# Changing a nanobody at the surface of a GNAT acetyltransferase

A phenylalanine on one helix of the target, a GNAT family acetyltransferase from Catonella, touches three residues of the starting nanobody's CDR3 loop. Nonpolar side chains and glutamates lie nearby. All structures and binding effects described here are computed, and none comes from an experiment.

Target sequence: MRIETKRFIIRKMKESDAEALFAMFSDAETMRFIEPVFTFEKTKKFIKEAGLCEEPLVWALEEKKTGRVIGQIIFHKYDDKRYEIGWIINKAYWHLGIADEVTKALIDFANENNINGLIIECAGAQEITKHIAKKNGFNMISEGGLSIFEKFCN

Starting nanobody: QVQLQESGGGLVQAGGSLRLSCAASGSTISGYNLGWYRQAPGKQRELVAAIDIGGSTTYANSVKGRFTISRDNAANTVYLQMNSLKPEDTAVYYCNVNKRVARVTIDEYWGQGTQVTVSS

Structure prediction before any mutation:
């Protein structure tokens, strides 16, 4: 999978992405609602298992202008008809409309590839993620510790 | 390898109660998130309830206040107490065990399902 947006490329991960992804995964504020921060070894293992496998679960978000990896994109099958999407973005790149830009691009890709629906799962306390999901036409279908959002695609 | 076996389904009148159980074998559930899903004829599979490692619960809007998920790590079992059952709760109910890393489900296991039928 390779998806271009105005500013970014979503592409298959490479082993050389480990340093940039480790900068994100080792940051406590970035990982606050996700899980404890990663070691570099855990980051390399995760890239190999989830990003370099035959059917990747996660993808690199690369800035076109610099060639830097600035995030992780979640994109994989959720069930027979739906895909899960998500993102983790380097803190230095927050508040620049990036999650919204990526979400729109993933929706367009889903429509172009006959994907019937999209799922976003986040912690119930992640208000920014919930806002972006609602803004892009997702409906919340759960309450409690997880917020689960669904969008049907045409 | 985790194997899941649901039980407790059946036929019940509207307003009644059922308790579903899901026994796990092959590994302990203590390190996993647990859930119940359901699928009615002609509908997509949907989340009913989830409980994470720390005991934090999540419910579908349609069942909140009527259903309760719980886990017993010592018995390697997850439960769904279903009260005030309605005909629209009729579905096959599936047990789910999963583990997530960096917001991605790495391990996921499903039971074979148990039928719940609520008559009016």
């Amino acid at each position: 999978m390779r998806i271009e947006t105005k500013r970014f490329i979503i592409r298959k991960m490479k082993e050389s992405d480990a340093e940039a992804l480790f900068a994100m995964f080792s940051d406590a504020e970035t990982m606050r609602f996700i899980e404890p921060v990663f070691t570099f070894e855990k980051t390399k293992k995760f890239i190999k298992e989830a990003g370099l496998c035959e059917e990747p679960l996660v993808w690199a978000l690369e800035e076109k202008k610099t060639g830097r990896v600035i995030g992780q994109i979640i994109f994989h099958k959720y069930d027979d008809k739906r895909y899960e999407i998500g993102w983790i973005i380097n803190k230095a790149y927050w508040h620049l409309g990036i999650a919204d830009e990526v979400t729109k691009a993933l929706i367009d890709f889903a429509n172009e590839n006959n994907i019937n629906g999209l799922i976003i799962e986040c912690a119930g306390a992640q208000e920014i993620t919930k806002h972006i999901a609602k803004k892009n036409g997702f409906n919340m279908i759960s309450e409690g510790g997880l917020s689960i959002f669904e969008k049907f695609c045409n | 390898q985790v194997q899941l076996q649901e039980s407790g389904g059946g036929l019940v009148q509207a307003g009644g109660s059922l308790r579903l159980s899901c026994a796990a074998s092959g590994s302990t559930i203590s390190g996993y998130n647990l859930g119940w899903y359901r699928q009615a004829p002609g509908k997509q599979r949907e989340l009913v309830a989830a409980i994470d490692i720390g005991g934090s619960t999540t419910y579908a809007n349609s069942v909140k206040g009527r259903f309760t998920i719980s886990r017993d790590n010592a018995a390697n079992t997850v439960y769904l107490q279903m009260n005030s059952l309605k005909p629209e709760d009729t579905a096959v109910y599936y047990c789910n065990v999963n583990k997530r890393v960096a917001r991605v489900t790495i391990d996921e296991y499903w039971g074979q399902g148990t039928q719940v039928t609520v008559s009016s």

Residues are numbered sequentially along each chain, without an antibody numbering scheme. The phenylalanine is target F46, and its partners are nanobody V101, A102 and V104. Elsewhere, CDR2 residues T57 to Y59 hydrogen-bond to the backbone of a target loop spanning E143 to L146. Every change is made in the nanobody, and each mutant is compared with the baseline, the best design up to that point.

## S56T+T58F

S56T+T58F, in CDR2, is strongly disfavored by the calculation. In the baseline, S56 only grazes target G145, while T58 hydrogen-bonds to the backbone of G145 and L146 and rests against L146. The mutant has no reliable pose. Phenylalanine lacks threonine's hydroxyl, a plausible cause, although the two changes are not separated.

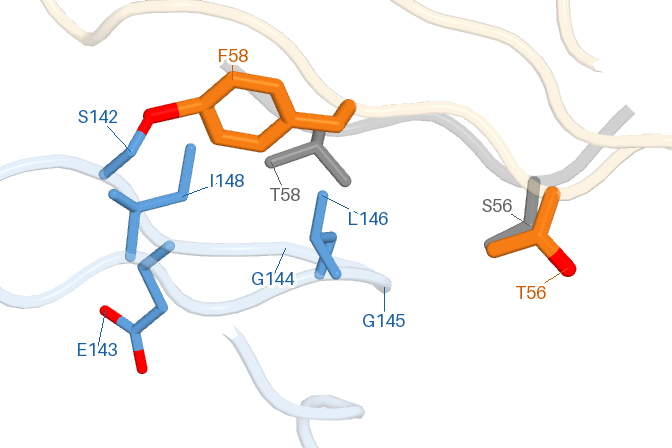
S56T+T58F near target S142 to L146 and I148, with old side chains gray, new ones orange and target residues blue. Each close-up shows one of several predicted models, with close polar atoms joined by dashes; the text follows the consensus of the predictions, so the two can differ.

## D52Y

D52Y is predicted to weaken binding. D52, in CDR2, has no stable contact, whereas tyrosine reaches target G145 and L146, and T58 now touches S142. However, nanobody R100 loses its salt bridge to E84. The added packing may not repay the disturbance elsewhere.

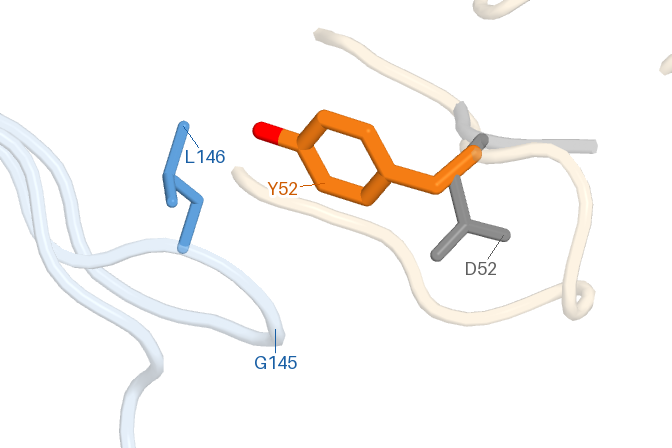
D52Y with target G145 and L146.

## Y59I+A102D

Y59I+A102D ranks worse. Position 59 keeps its backbone hydrogen bond to target E143. A102 sits among F25, F38 and F46, but aspartate retains only F46 of these. It still hydrogen-bonds to E35 and Q72, yet brings its negative charge close to that of E35. Nanobody R103 and V104 also lose packing. Charge in this aromatic pocket is the likelier culprit.

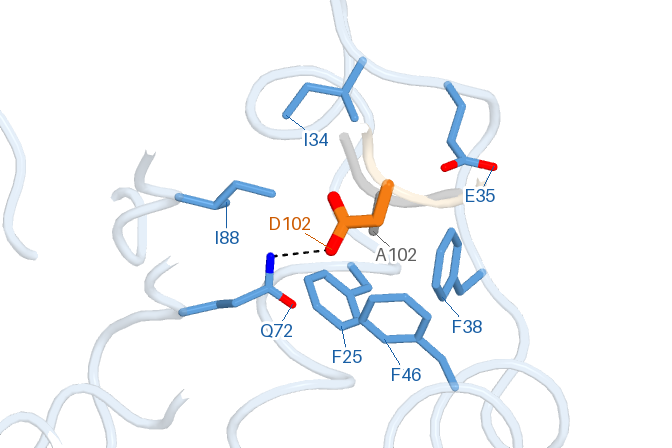
A102D among target F25, E35, F38, F46 and Q72.

## R100G+R103M

The calculation heavily disfavors R100G+R103M, which removes two CDR3 arginines. R100 forms salt bridges with target E84 and E121, while R103 lies against I34 and I88 and hydrogen-bonds to the E121 backbone. No dependable pose emerges without them, and this mutant cannot show which loss matters more.

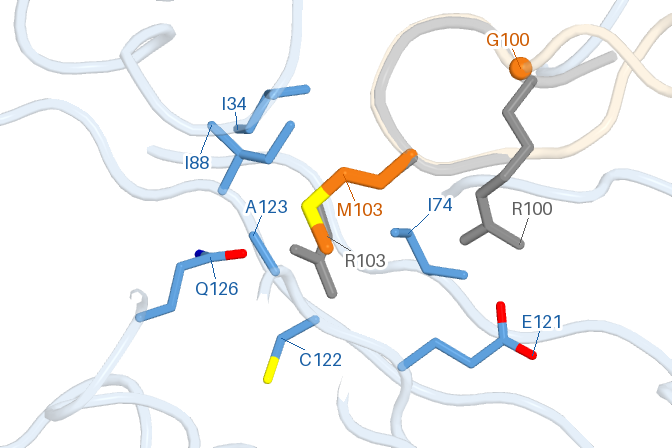
R100G+R103M near target I34, I74, I88 and E121.

## T57Y+V104M

T57Y+V104M ranks much worse. T57 makes a backbone hydrogen bond to target G145, and V104 nestles among F46, L57, V58 and I74. The mutant cannot be placed with confidence. Methionine may be too long for that recess, though the tyrosine could also be responsible.

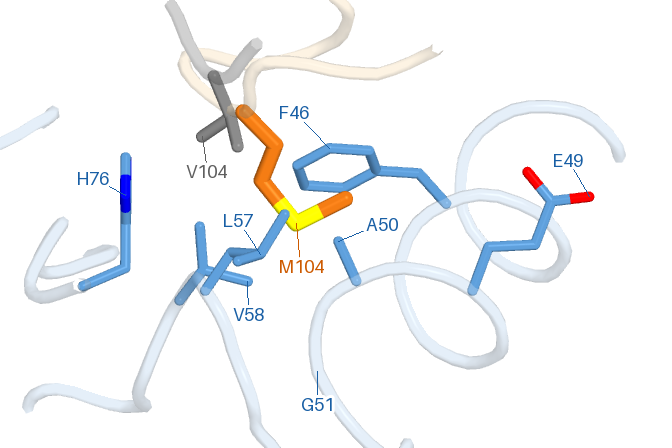
V104M laid onto the baseline pose, near target F46, L57 and V58.

## T58Q

T58Q alone is predicted to weaken binding greatly, and it leaves the pose uncertain. Glutamine can form hydrogen bonds, but its amide sits farther from the main chain than threonine's hydroxyl. Bonding to the target backbone at G145 and L146 seems to require a short reach.

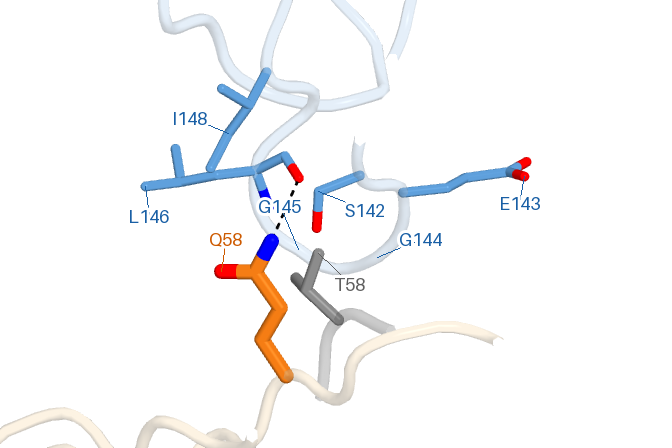
T58Q beside target S142 to L146 and I148.

## R103L

R103L is favored by the calculation and becomes the baseline. Leucine gives up arginine's hydrogen bond to the target E121 backbone, keeps the contacts with I34 and I88, and adds I74. An uncharged side chain probably suits these three isoleucines better than one that carries a charge among them.

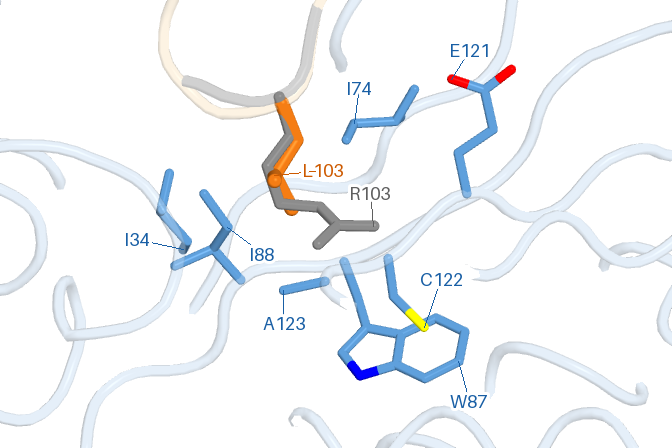
R103L with target I34, I74, I88 and E121.

## R100P+L103R

R100P+L103R ranks far below the baseline and yields no trustworthy pose. It undoes the leucine gain, removes the salt bridges to target E84 and E121, and restricts the CDR3 backbone with proline. Because the starting design docks with R103, the proline is the main suspect.

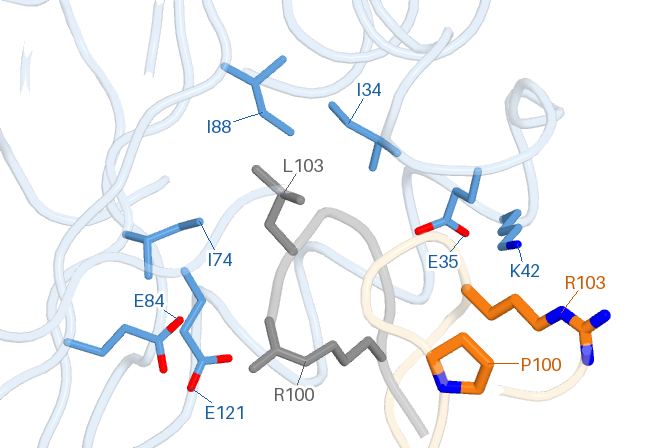
R100P+L103R laid onto the baseline pose, near target I34, I74, E84, I88 and E121.

## Y59F+L103G

Y59F+L103G is predicted to strengthen binding, and both changes are carried forward. F59 preserves the backbone bond to target E143. Glycine gives up leucine's packing and only brushes I34, E35, I74 and E84. Meanwhile, nanobody N61 gains contact with I141, A102 with F38, and V104 with F46. Glycine may let CDR3 settle differently, but the benefit cannot be assigned to either change alone.

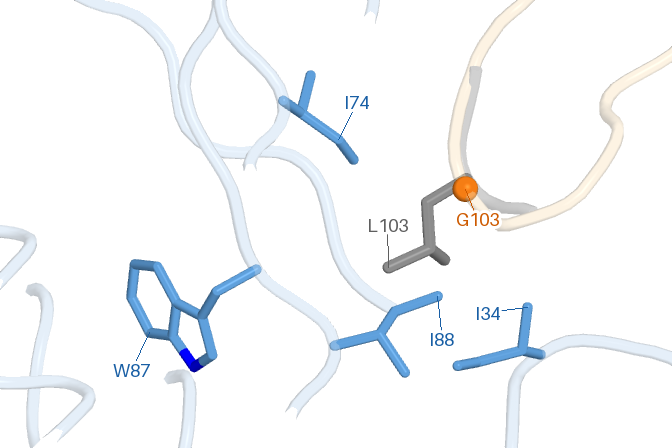
L103G near target I34, I74, W87 and I88.

## T58M+V104L

A large loss of binding is predicted for T58M+V104L, whose pose is unresolved. Methionine removes the hydroxyl that bonds to target G145 and L146, and leucine enlarges a side chain already seated against F46, V58 and I74. Since T58Q is so costly by itself, position 58 could account for the whole result.

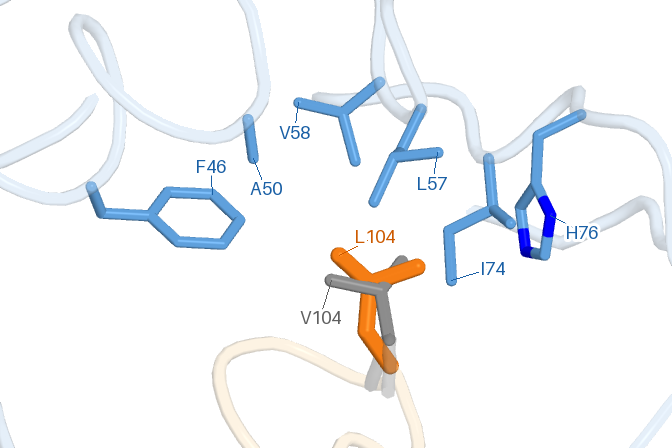
V104L among target F46, A50, L57, V58, I74 and H76.

## T105Y

T105Y ranks about level with the baseline and is not kept. T105, in CDR3, makes only glancing contact with target L57. Tyrosine extends to E121, lying against it and forming a hydrogen bond, yet these contacts bring no clear advantage.

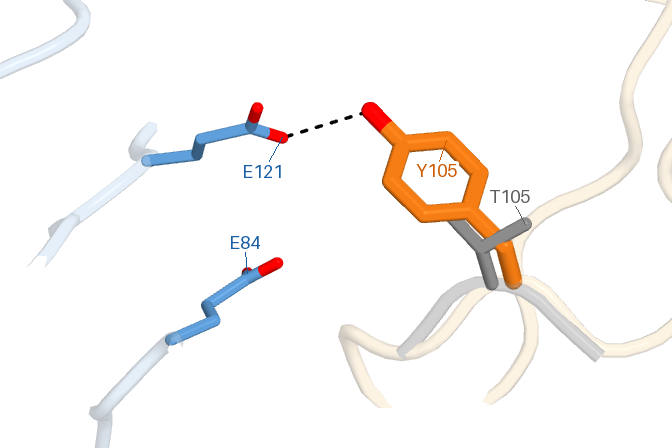
T105Y with target E84 and E121.

## V101F

The calculation disfavors V101F. Valine touches target F38 and F46. Phenylalanine keeps both and adds packing with K42 and a backbone hydrogen bond to E35. The contacts do not explain the decline, a reminder that a larger interface need not rank higher.

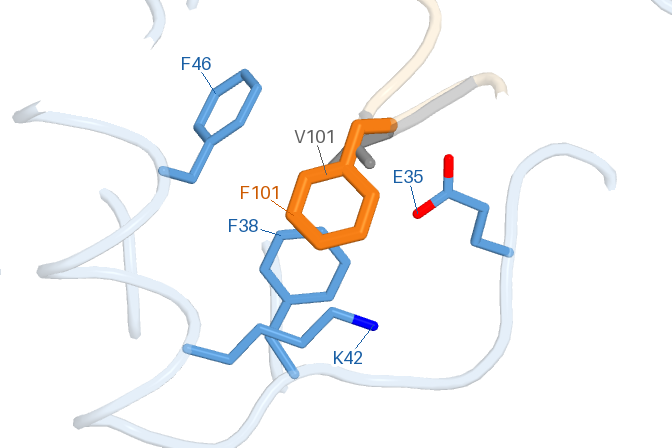
V101F with target E35, F38, K42 and F46.

## T58L

T58L ranks much worse. Leucine spreads over target S142, E143, G144, L146 and I148, but threonine's hydrogen bonds to G145 and L146 disappear. This single change suggests that nonpolar packing cannot replace a hydroxyl paired with exposed backbone.

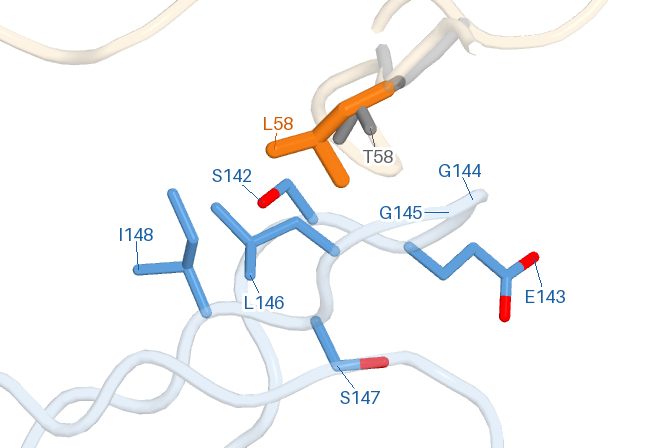
T58L against target S142 to I148.

## T58S+G103I

T58S+G103I is predicted to weaken binding sharply. Serine keeps both hydrogen bonds to the target loop, and isoleucine fills the space beside I34, I74 and I88. Nanobody F59 gains a backbone bond to S142, but N61 loses I141 and V104 loses F46, two contacts that arrived with Y59F+L103G. Threonine's methyl group, glycine's freedom, or both may matter.

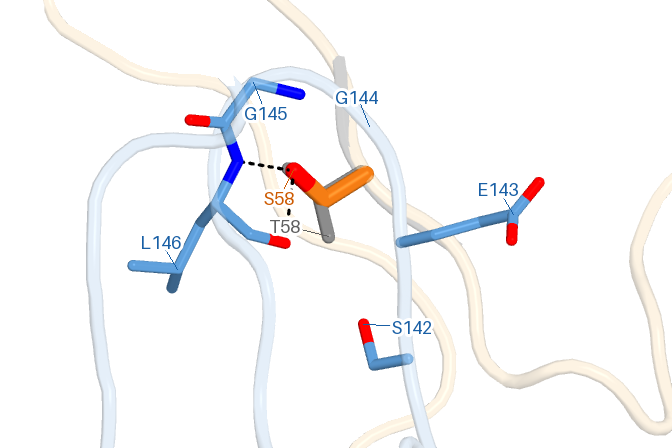
T58S beside target S142 to L146.

## N33D+T105R

N33D+T105R ranks better and becomes the baseline. Position 33, in CDR1, has no persistent target contact before or after. Arginine at 105 replaces a marginal contact with target L57 by a salt bridge to E121. Since tyrosine reaches the same glutamate without benefit, charge pairing is a reasonable explanation, though an indirect contribution from D33 remains possible.

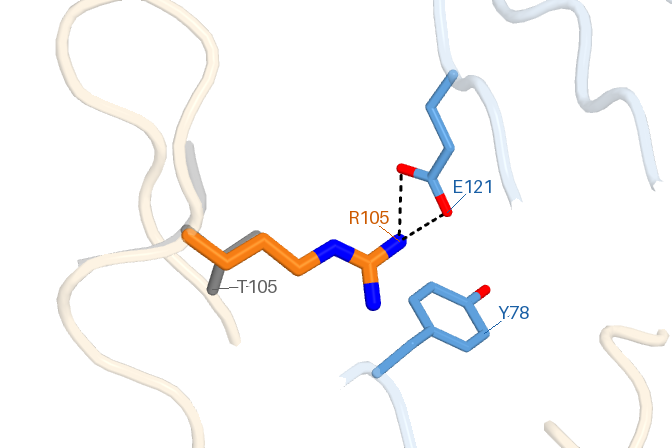
T105R with target Y78 and E121.

## T58M+I106M

T58M+I106M is strongly disfavored. M58 contacts target E143, G144 and L146 but lacks threonine's hydrogen bonds. In CDR3, M106 keeps isoleucine's contact with F46 and adds E49 and A50, while nanobody R100 regains its salt bridge to E84. The lost hydroxyl probably outweighs these additions, so the value of I106M alone is unknown.

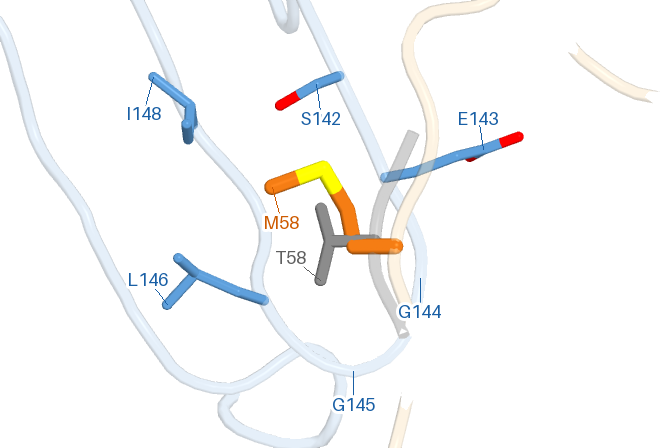
T58M beside target S142 to L146 and I148.

## The resulting design and its interface

The best design carries N33D+Y59F+R103G+T105R. It ranks far better than the start and has a confidently predicted interface.

Final nanobody: QVQLQESGGGLVQAGGSLRLSCAASGSTISGYDLGWYRQAPGKQRELVAAIDIGGSTTFANSVKGRFTISRDNAANTVYLQMNSLKPEDTAVYYCNVNKRVAGVRIDEYWGQGTQVTVSS

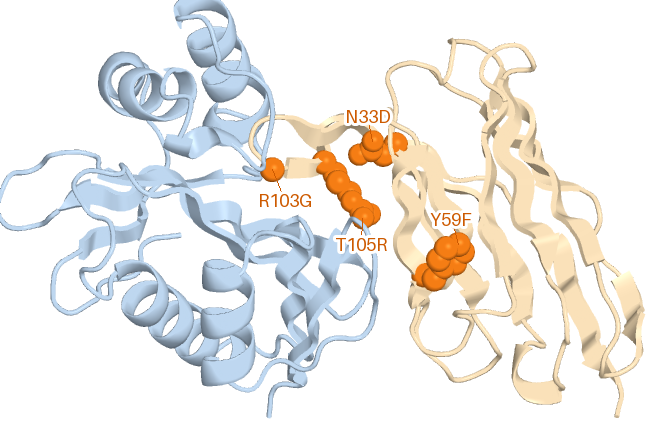
The final complex, with the target pale blue, the nanobody pale orange and the changed side chains as orange spheres.

Against the target loop around G145, the predictions favor threonine at nanobody position 58, with its short, hydroxyl-bearing side chain. Every mutant replacing it ranks far worse. Positions 57 and 59 hold the same loop through their backbones, supported by framework N61 at M140 and I141 and by K64 at E143. Framework Q44 and R45 meet target R82, and L47 meets I148.

Around target F46, the predictions favor compact nonpolar residues in CDR3: V101, A102 and V104, with I106 alongside. Position 103 does better with leucine than arginine, and better again with glycine when paired with F59. Target E121 is best matched by positive charge, supplied by R100 and R105.

The calculations argue against long or bulky residues at 58, aromatic bulk at 52 or 101, and, less certainly, negative charge at 102, enlargement of V104 or removal of R100. Extra contacts are a poor guide here, especially when they cost an existing hydrogen bond or salt bridge.